Researcher: The target is a helix-turn-helix DNA binding domain protein, possibly just one domain of it. The site spans helices and adjoining loops, and the binder is an antibody Fv.

Target: MTTITARPLHVIADEIKRDWAKPYYGAVPYLDAMAALGDIDERYGCDSAESIVLHFLANSGTWRGAVARRIKKELTEILG

Starting design: VH: QVQLVQSGAEVKKPGSSVKVSCKASGYKLRDSFLHWVRQAPGQGLEWMGEIFFELDLTDYNQRFKGRVTITADESTSTAYMELSSLRSEDTAVYYCARALNQNPTYFDIWGQGTLVTVSS VL: DIVMTQTPLSLSVTPGQPASISCRSSQSVFSIPFGDLLHWYLQKPGQSPQLLIYEASKRASGVPDRFSGSGSGTDFTLKISRVEAEDVGVYYCMQPKQRRRTFGQGTKLEIK

Co-folded model of the target and the binder:
């Protein structure tokens, strides 16, 4: 059962930016798009929030540490 | 040399299942999505679904109503697509196709295709 | 689903002459961080599809410069400035928006 208390994507994106000081350049467009999104059911222009989050995760491989592991798990759960 | 090599052609009866394999070489599966696309004889291309290897996340074309299952075995660098409850209209060539994580919207490498024939 | 409509469905071209293929989408394929997400594939006879043009206008590695793509939003065009025998096959446009990839119905190119 999906909870309705999931953090907004822009809140998650702000925490990512605080923890990942020099993000991989391939992740930057997706991270910036997440900063403009709330709910996973939203759209960023013509892109789904789901696609944005998925592609952020695909480009987050060099982002490591306890915060990274927690947030990647959180985003994976949001995607379902 | 980067390539995707698929399993051989299959002949199946209606109501059965088929499992097509796609073995990757020359790159790490974790760096990619793998997609399955089919092509009925004389017809165009139809996207079936994807797997994001790093997190084992799948997404499917709902036209198949849960008949498609995509899996992967990272230890053998192989992905699988299983299509169940086969019908004659499932006769097609089935392709696997790679999208790299850094360029995830297009397919840069395709497998050679696997002909699945469903006949009674 | 976003419907992709190609015209023409078939064309026959004298070698050395230009060819033009249109692809129209039922919804915009423009993505703010990435531009126009419209890709072109060529399937030569007996072969798997291969990437030709990505993001509307960028040529894939190894693709000759006689191939060019243009357009934006919902209307896209693939042009071949001088058709050669090796260009025979079926051309497909594809969009990846909303995670569900959809293809145009294909345009068969033949040599007269």
């Amino acid at each position: 059962m999906t909870t309705i208390t999931a953090r907004p994507l822009h809140v998650i994106a702000d925490e990512i930016k605080r923890d990942w000081a020099k993000p991989y350049y391939g992740a930057v467009p997706y991270l910036d798009a997440m900063a403009a999104l709330g709910d996973i059911d939203e759209r960023y222009g013509c892109d789904s929030a789901e696609s944005i989050v998925l592609h952020f995760l695909a480009n987050s491989g060099t982002w490591r540490g306890a915060v990274a592991r927690r947030i990647k798990k959180e985003l994976t759960e949001i995607l379902g | 040399q980067v390539q995707l090599v698929q399993s051989g052609a299959e002949v199946k009866k209606p109501g059965s299942s088929v499992k097509v394999s796609c073995k990757a070489s020359g790159y790490k599966l974790r760096d990619s999505f793998l997609h399955w696309v089919r092509q009925a004889p004389g017809q165009g291309l139809e996207w079936m679904g994807e797997i994001f290897f790093e997190l084992d996340l799948t997404d499917y074309n709902q036209r198949f109503k849960g008949r498609v299952t995509i899996t992967a075995d990272e230890s053998t660098s192989t992905a699988y697509m299983e299509l169940s409850s086969l019908r004659s209209e499932d006769t097609a060539v089935y392709y696997c196709a790679r999208a790299l994580n850094q360029n995830p919207t297009y397919f840069d490498i395709w497998g050679q295709g696997t002909l699945v024939t469903v006949s009674s | 689903d976003i419907v992709m409509t190609q015209t023409p469905l078939s064309l026959s071209v004298t070698p050395g002459q230009p060819a033009s293929i249109s692809c129209r989408s039922s919804q915009s394929v423009f993505s703010i961080p990435f531009g126009d997400l419209l890709h072109w594939y060529l399937q030569k006879p007996g072969q798997s599809p291969q990437l030709l043009i990505y993001e509307a206008s960028k040529r894939a590695s190894g693709v000759p410069d006689r191939f060019s793509g243009s357009g934006s939003g919902t209307d896209f065009t693939l042009k071949i400035s001088r058709v050669e025998a090796e260009d025979v096959g079926v051309y497909y446009c594809m969009q990846p928006k909303q995670r569900r990839r959809t293809f145009g119905q294909g345009t068969k190119l033949e040599i007269k």

Modeller: These structures and outcomes are model predictions, so experiments might disagree. HC and LC mark the binder's heavy and light chains, numbered sequentially rather than by an antibody scheme.

Researcher: HC Glu50 grazes target Leu54, and HC Leu55 rests on target Leu57. If HC E50Q and L55W are the only changes, does binding stay the same?

Modeller: No, predicted binding falls sharply, so the start remains the running best. No reliable pose emerges. Tryptophan may be too bulky here, but the mutations aren't separated.

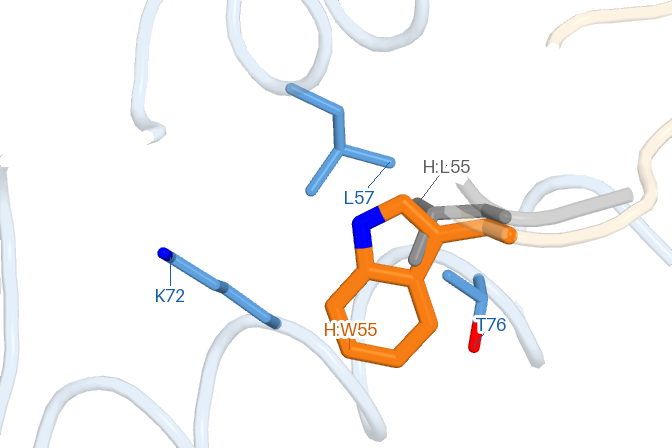
HC L55W, old side chain gray and new orange, with target Leu57, Lys72 and Thr76 in blue. These views use one predicted model apiece and draw its polar contacts as dashes; a bond that most other predictions lack is treated as absent in the text.

Researcher: LC Phe34 lies against target Tyr30. Would I regret ordering LC F34I?

Modeller: No, predicted binding improves greatly, making this the running best. Isoleucine keeps the Tyr30 contact and LC Pro33 reaches target Ile52, though HC Asn101 loses a hydrogen bond to target Ala58's backbone. A smaller, beta-branched residue may let the LC loop settle better.

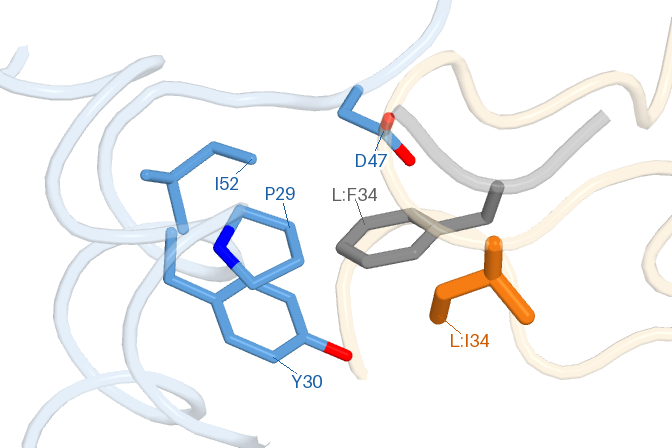
LC F34I beside target Pro29, Tyr30, Asp47 and Ile52.

Researcher: LC Pro96 has no lasting target contact. True or false: LC P96G weakens binding.

Modeller: False, computed binding barely shifts, and the running best stays. Glycine makes no lasting contact either. Elsewhere, gains such as a salt bridge from HC Glu54 to target Lys72 may offset LC Pro33 leaving target Tyr44 and Ile52.

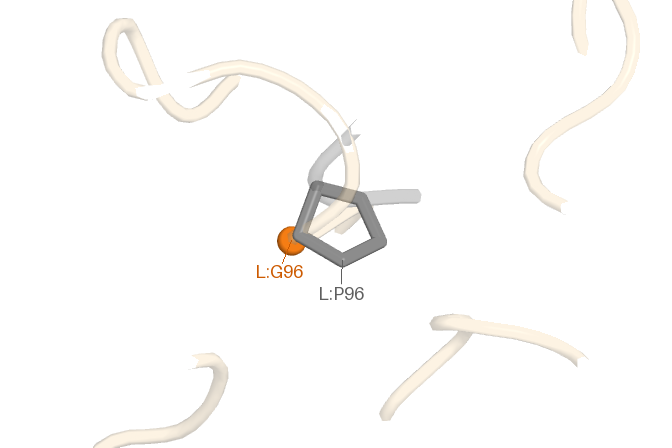
LC P96G, with no target residue close enough to draw.

Researcher: HC Pro104 touches target His55. LC Lys97, near target Arg43, touches target Cys46 and hydrogen-bonds to its backbone. Assess whether HC P104T with LC K97D damages binding.

Modeller: It does, severely in the prediction, so neither is kept. Those contacts disappear, and the aspartate sits near target Asp47. Charge repulsion and lost packing could both contribute.

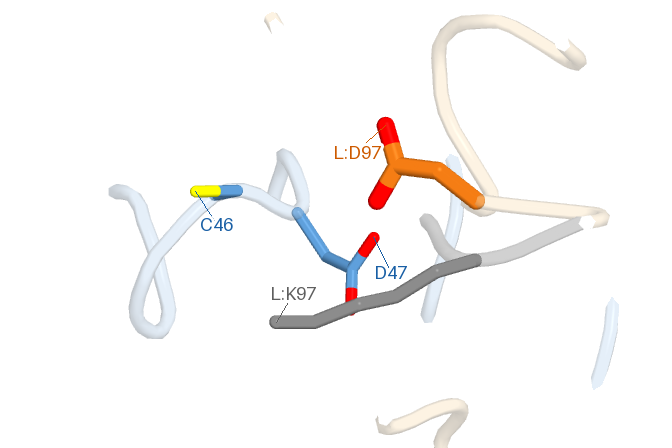
LC K97D near target Cys46 and Asp47, with the old binder laid onto the new pose.

Researcher: HC Asn101 sits against target Ala58. Does HC N101D favour or disfavour binding?

Modeller: It strongly disfavours modelled binding and is dropped. There is no dependable pose to inspect, but since the shape hardly changes, a negative charge is probably costly here.

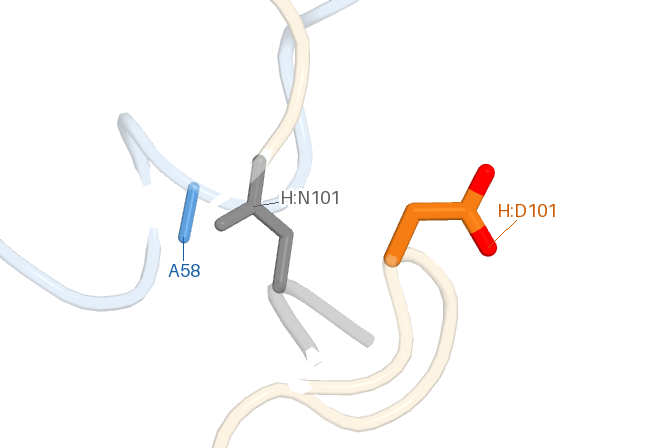
HC N101D beside target Ala58.

Researcher: HC Glu54 only brushes target Leu57, Ala58, Gly61 and Lys72. Is binding preserved in the HC E54Y mutant?

Modeller: Yes, predicted binding is essentially preserved, and the running best keeps glutamate. Tyrosine hydrogen-bonds to target Lys72, perhaps merely replacing a loose charge attraction.

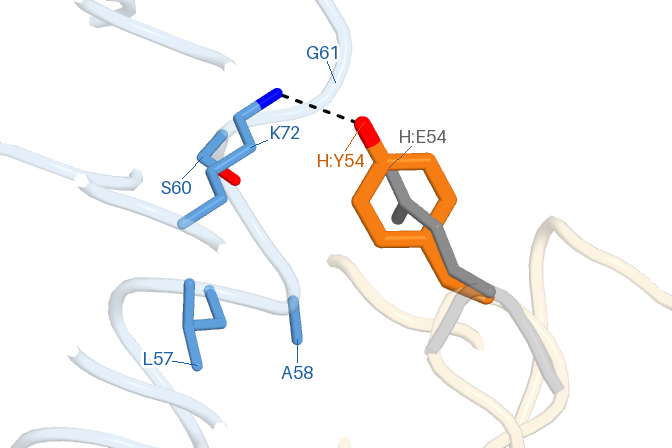
HC E54Y with target Leu57, Ala58, Ser60, Gly61 and Lys72.

Researcher: HC Phe33 covers target Leu54 and Ala58. With HC F33L as the only difference, would binding remain the same?

Modeller: No, it is expected to decrease, so phenylalanine stays. Leucine holds no steady contact, and gains elsewhere don't compensate. The ring probably supplies the reach needed for this nonpolar patch.

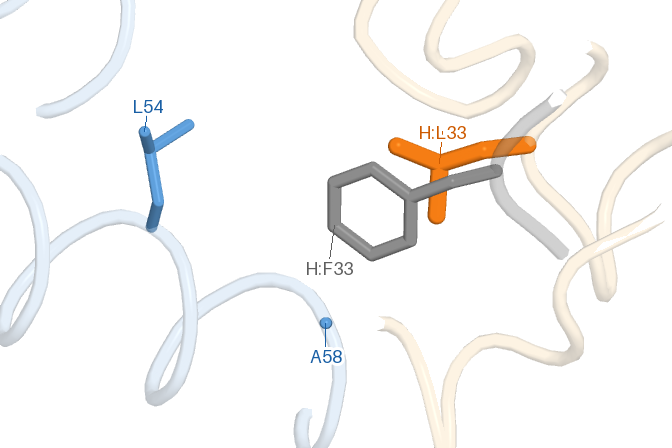
HC F33L beside target Leu54 and Ala58.

Researcher: HC Phe52 meets target Leu54, Leu57 and Ala58, while HC Pro104 meets target His55. Would I regret ordering HC F52V with P104L?

Modeller: Probably, as computed binding gets much worse, and neither carries forward. The pose is uncertain. Valine may leave a gap, or losing proline may loosen its loop.

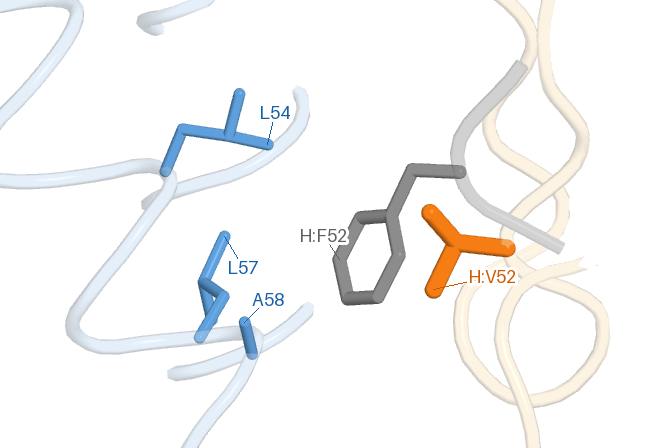
HC F52V with target Leu54, Leu57 and Ala58.

Researcher: LC Ser28 skims target Cys46, and LC Ile34 contacts target Tyr30. True or false: LC S28W with I34L makes a weaker binder.

Modeller: True, it is predicted to be far weaker, and the running best stands. Tryptophan packs against Cys46 and leucine keeps Tyr30, but LC Pro33 loses its Tyr30 contact. Either mutation might shift the loop, though the contacts hardly explain so large a drop.

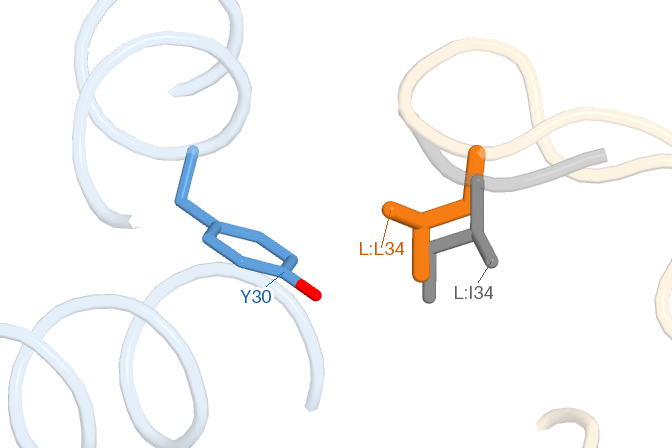
LC I34L beside target Tyr30.

Researcher: HC Phe33 touches target Leu54 and Ala58, and HC Leu57 touches target Thr76. Assess whether HC F33L with L57I damages binding.

Modeller: It does: modelled binding suffers badly, with no trustworthy pose, and both are dropped. HC F33L alone costs less, suggesting that isoleucine's branching adds a penalty in this combination.

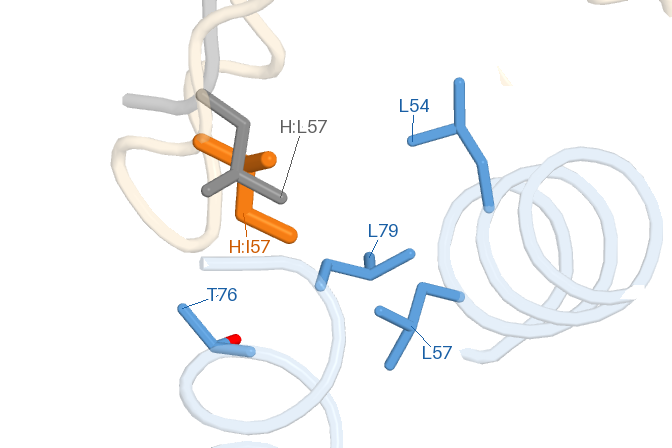
HC L57I with target Leu54, Leu57, Thr76 and Leu79.

Researcher: LC Pro33 nestles among target Pro29, Tyr30, Tyr44 and Ile52, while LC Leu37 has no stable target contact. Comment on whether LC P33F with L37I favours binding.

Modeller: It favours predicted binding and becomes the running best. Phenylalanine keeps those partners and adds target Ala33 and Asp47, while LC Ile37 stays off the target. Elsewhere, HC Glu54 and Leu55 engage target Lys72, LC Phe30 meets target Cys46, and LC Ile34 leaves target Tyr30. The ring plausibly fills this largely hydrophobic patch better, but its effect isn't isolated.

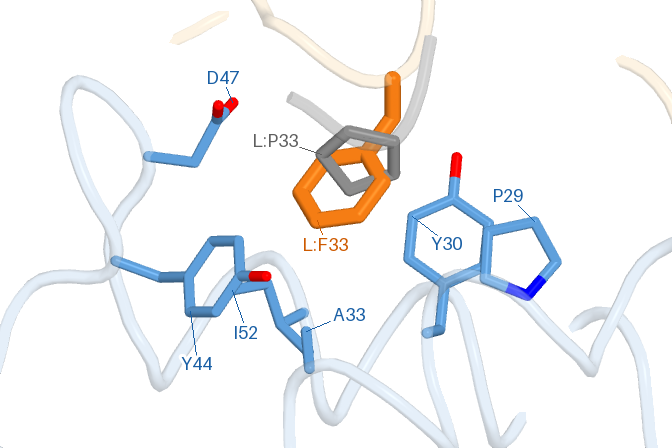
LC P33F among target Pro29, Tyr30, Ala33, Tyr44, Asp47 and Ile52.

Researcher: HC Leu55 now touches target Leu57, Lys72 and Thr76. Is binding preserved with HC L55Q?

Modeller: Yes, essentially, by prediction, and the running best keeps leucine. Glutamine retains only Lys72, but HC Phe52 gains target Leu54 and HC Leu57 gains target Leu79, which may compensate.

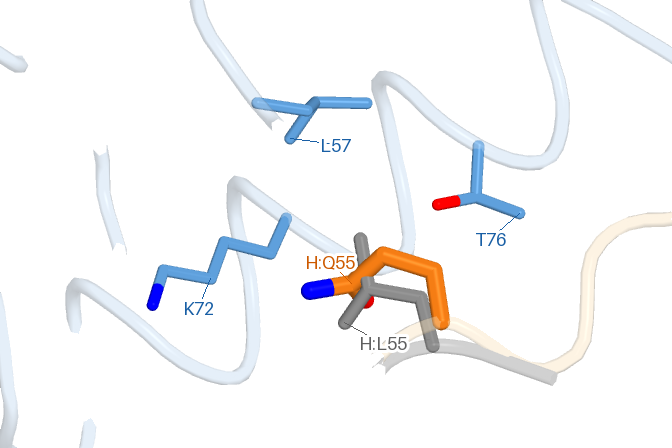
HC L55Q near target Leu57, Lys72 and Thr76.

Researcher: Neither HC Phe53 nor LC Pro96 steadily touches the target. If HC F53V and LC P96G are the only differences, does binding remain the same?

Modeller: No, computed binding increases, and both join the running best. Neither new residue makes a steady contact, though HC Leu57 gains target Leu79, so the effect is probably indirect. LC P96G alone is neutral in an earlier background, which hints at HC F53V or the combination without settling it.

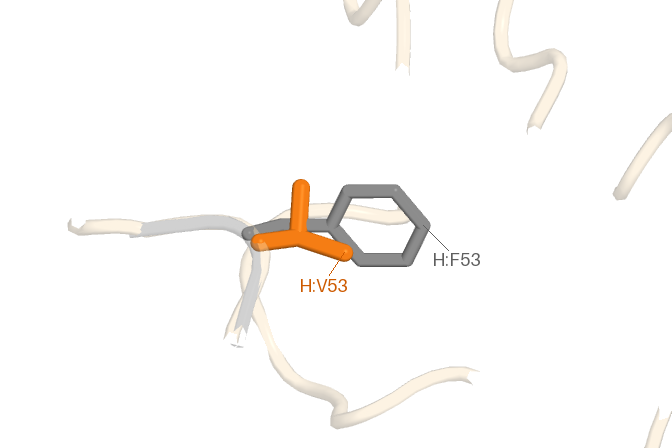
HC F53V, with no target residue near enough to show.

Researcher: HC Phe52 contacts target Leu57 and Ala58, and LC Phe33 spans target Pro29, Tyr30, Ala33, Tyr44, Asp47 and Ile52. Would I regret ordering HC F52M with LC F33L?

Modeller: Not really, since predicted binding is about unchanged, and the running best stays. Methionine keeps both partners, perhaps being long enough to replace the ring. Leucine keeps only Pro29 and Tyr30, and HC Leu57 loses target Leu79. The contacts don't explain why this costs so little.

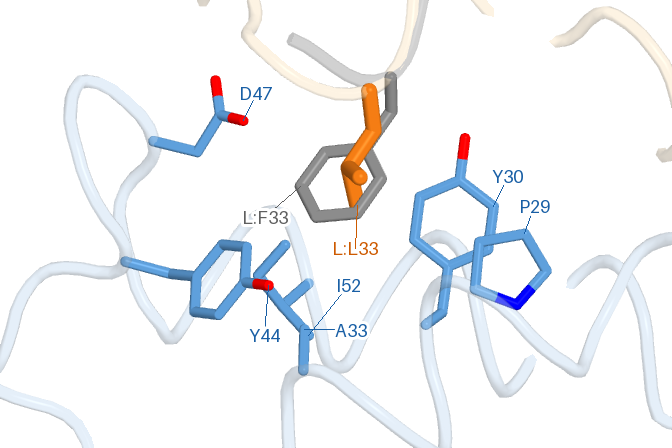
LC F33L among target Pro29, Tyr30, Ala33, Tyr44, Asp47 and Ile52.

Researcher: HC Glu54 forms a salt bridge with target Lys72, and LC Phe33 occupies the patch around target Tyr30. True or false: HC E54T with LC F33Y weakens binding.

Modeller: True, modelled binding becomes much weaker, so neither is kept. Threonine loses the salt bridge, while tyrosine keeps every partner except target Ala33. Burying its hydroxyl may be costly, as may losing the charge pair, although HC E54Y is tolerated in an earlier background.

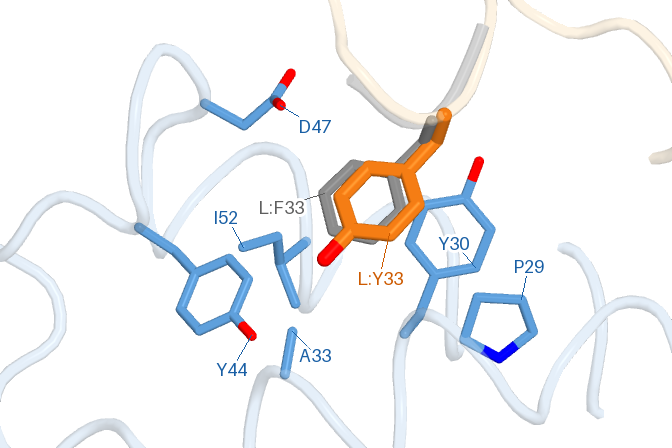
LC F33Y among target Pro29, Tyr30, Ala33, Tyr44, Asp47 and Ile52.

Researcher: Which design is best overall?

Modeller: The one carrying HC F53V and LC P33F, F34I, L37I and P96G, predicted to bind far better than the start: VH: QVQLVQSGAEVKKPGSSVKVSCKASGYKLRDSFLHWVRQAPGQGLEWMGEIFVELDLTDYNQRFKGRVTITADESTSTAYMELSSLRSEDTAVYYCARALNQNPTYFDIWGQGTLVTVSS VL: DIVMTQTPLSLSVTPGQPASISCRSSQSVFSIFIGDILHWYLQKPGQSPQLLIYEASKRASGVPDRFSGSGSGTDFTLKISRVEAEDVGVYYCMQGKQRRRTFGQGTKLEIK

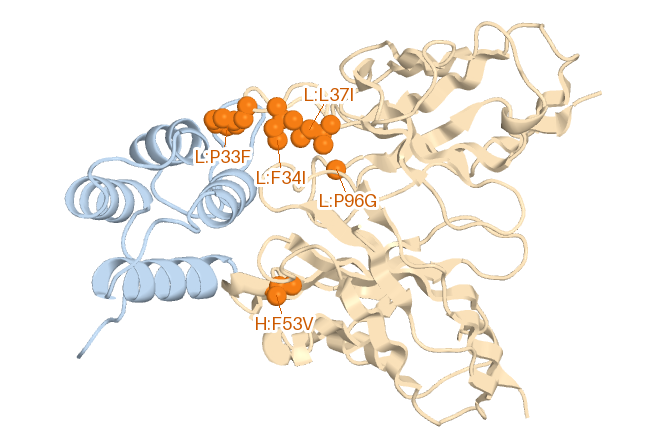
The final complex, target pale blue and binder pale orange, with side chains that differ from the start as orange spheres.

Researcher: What does this target want from a binder?

Modeller: The predictions favour hydrophobic cover for two patches. Around target Tyr30, Tyr44 and Ile52, they favour LC Phe33, with isoleucine at LC 34. Along target Leu54, Leu57 and Ala58, they favour a ring at HC 33 and a large nonpolar residue at HC 52. HC Met52 and LC Leu33 are tolerated together.

Nearby, the favoured design keeps neutral HC Asn101 on target Ala58, HC Pro104 on target His55, and HC Leu57 on target Thr76 and Leu79. Salt bridges join HC Glu54 to target Lys72 and LC Arg99 to target Glu50, while LC Ser31 and Lys97 hydrogen-bond to target Asp47 and Cys46 respectively.

The predictions argue against aspartate at HC 101 and leucine at HC 33. Less certainly, because the evidence comes from paired mutations, they discourage an acid at LC 97, a hydroxyl on the LC 33 ring, extra bulk at HC 55, and replacing HC Pro104.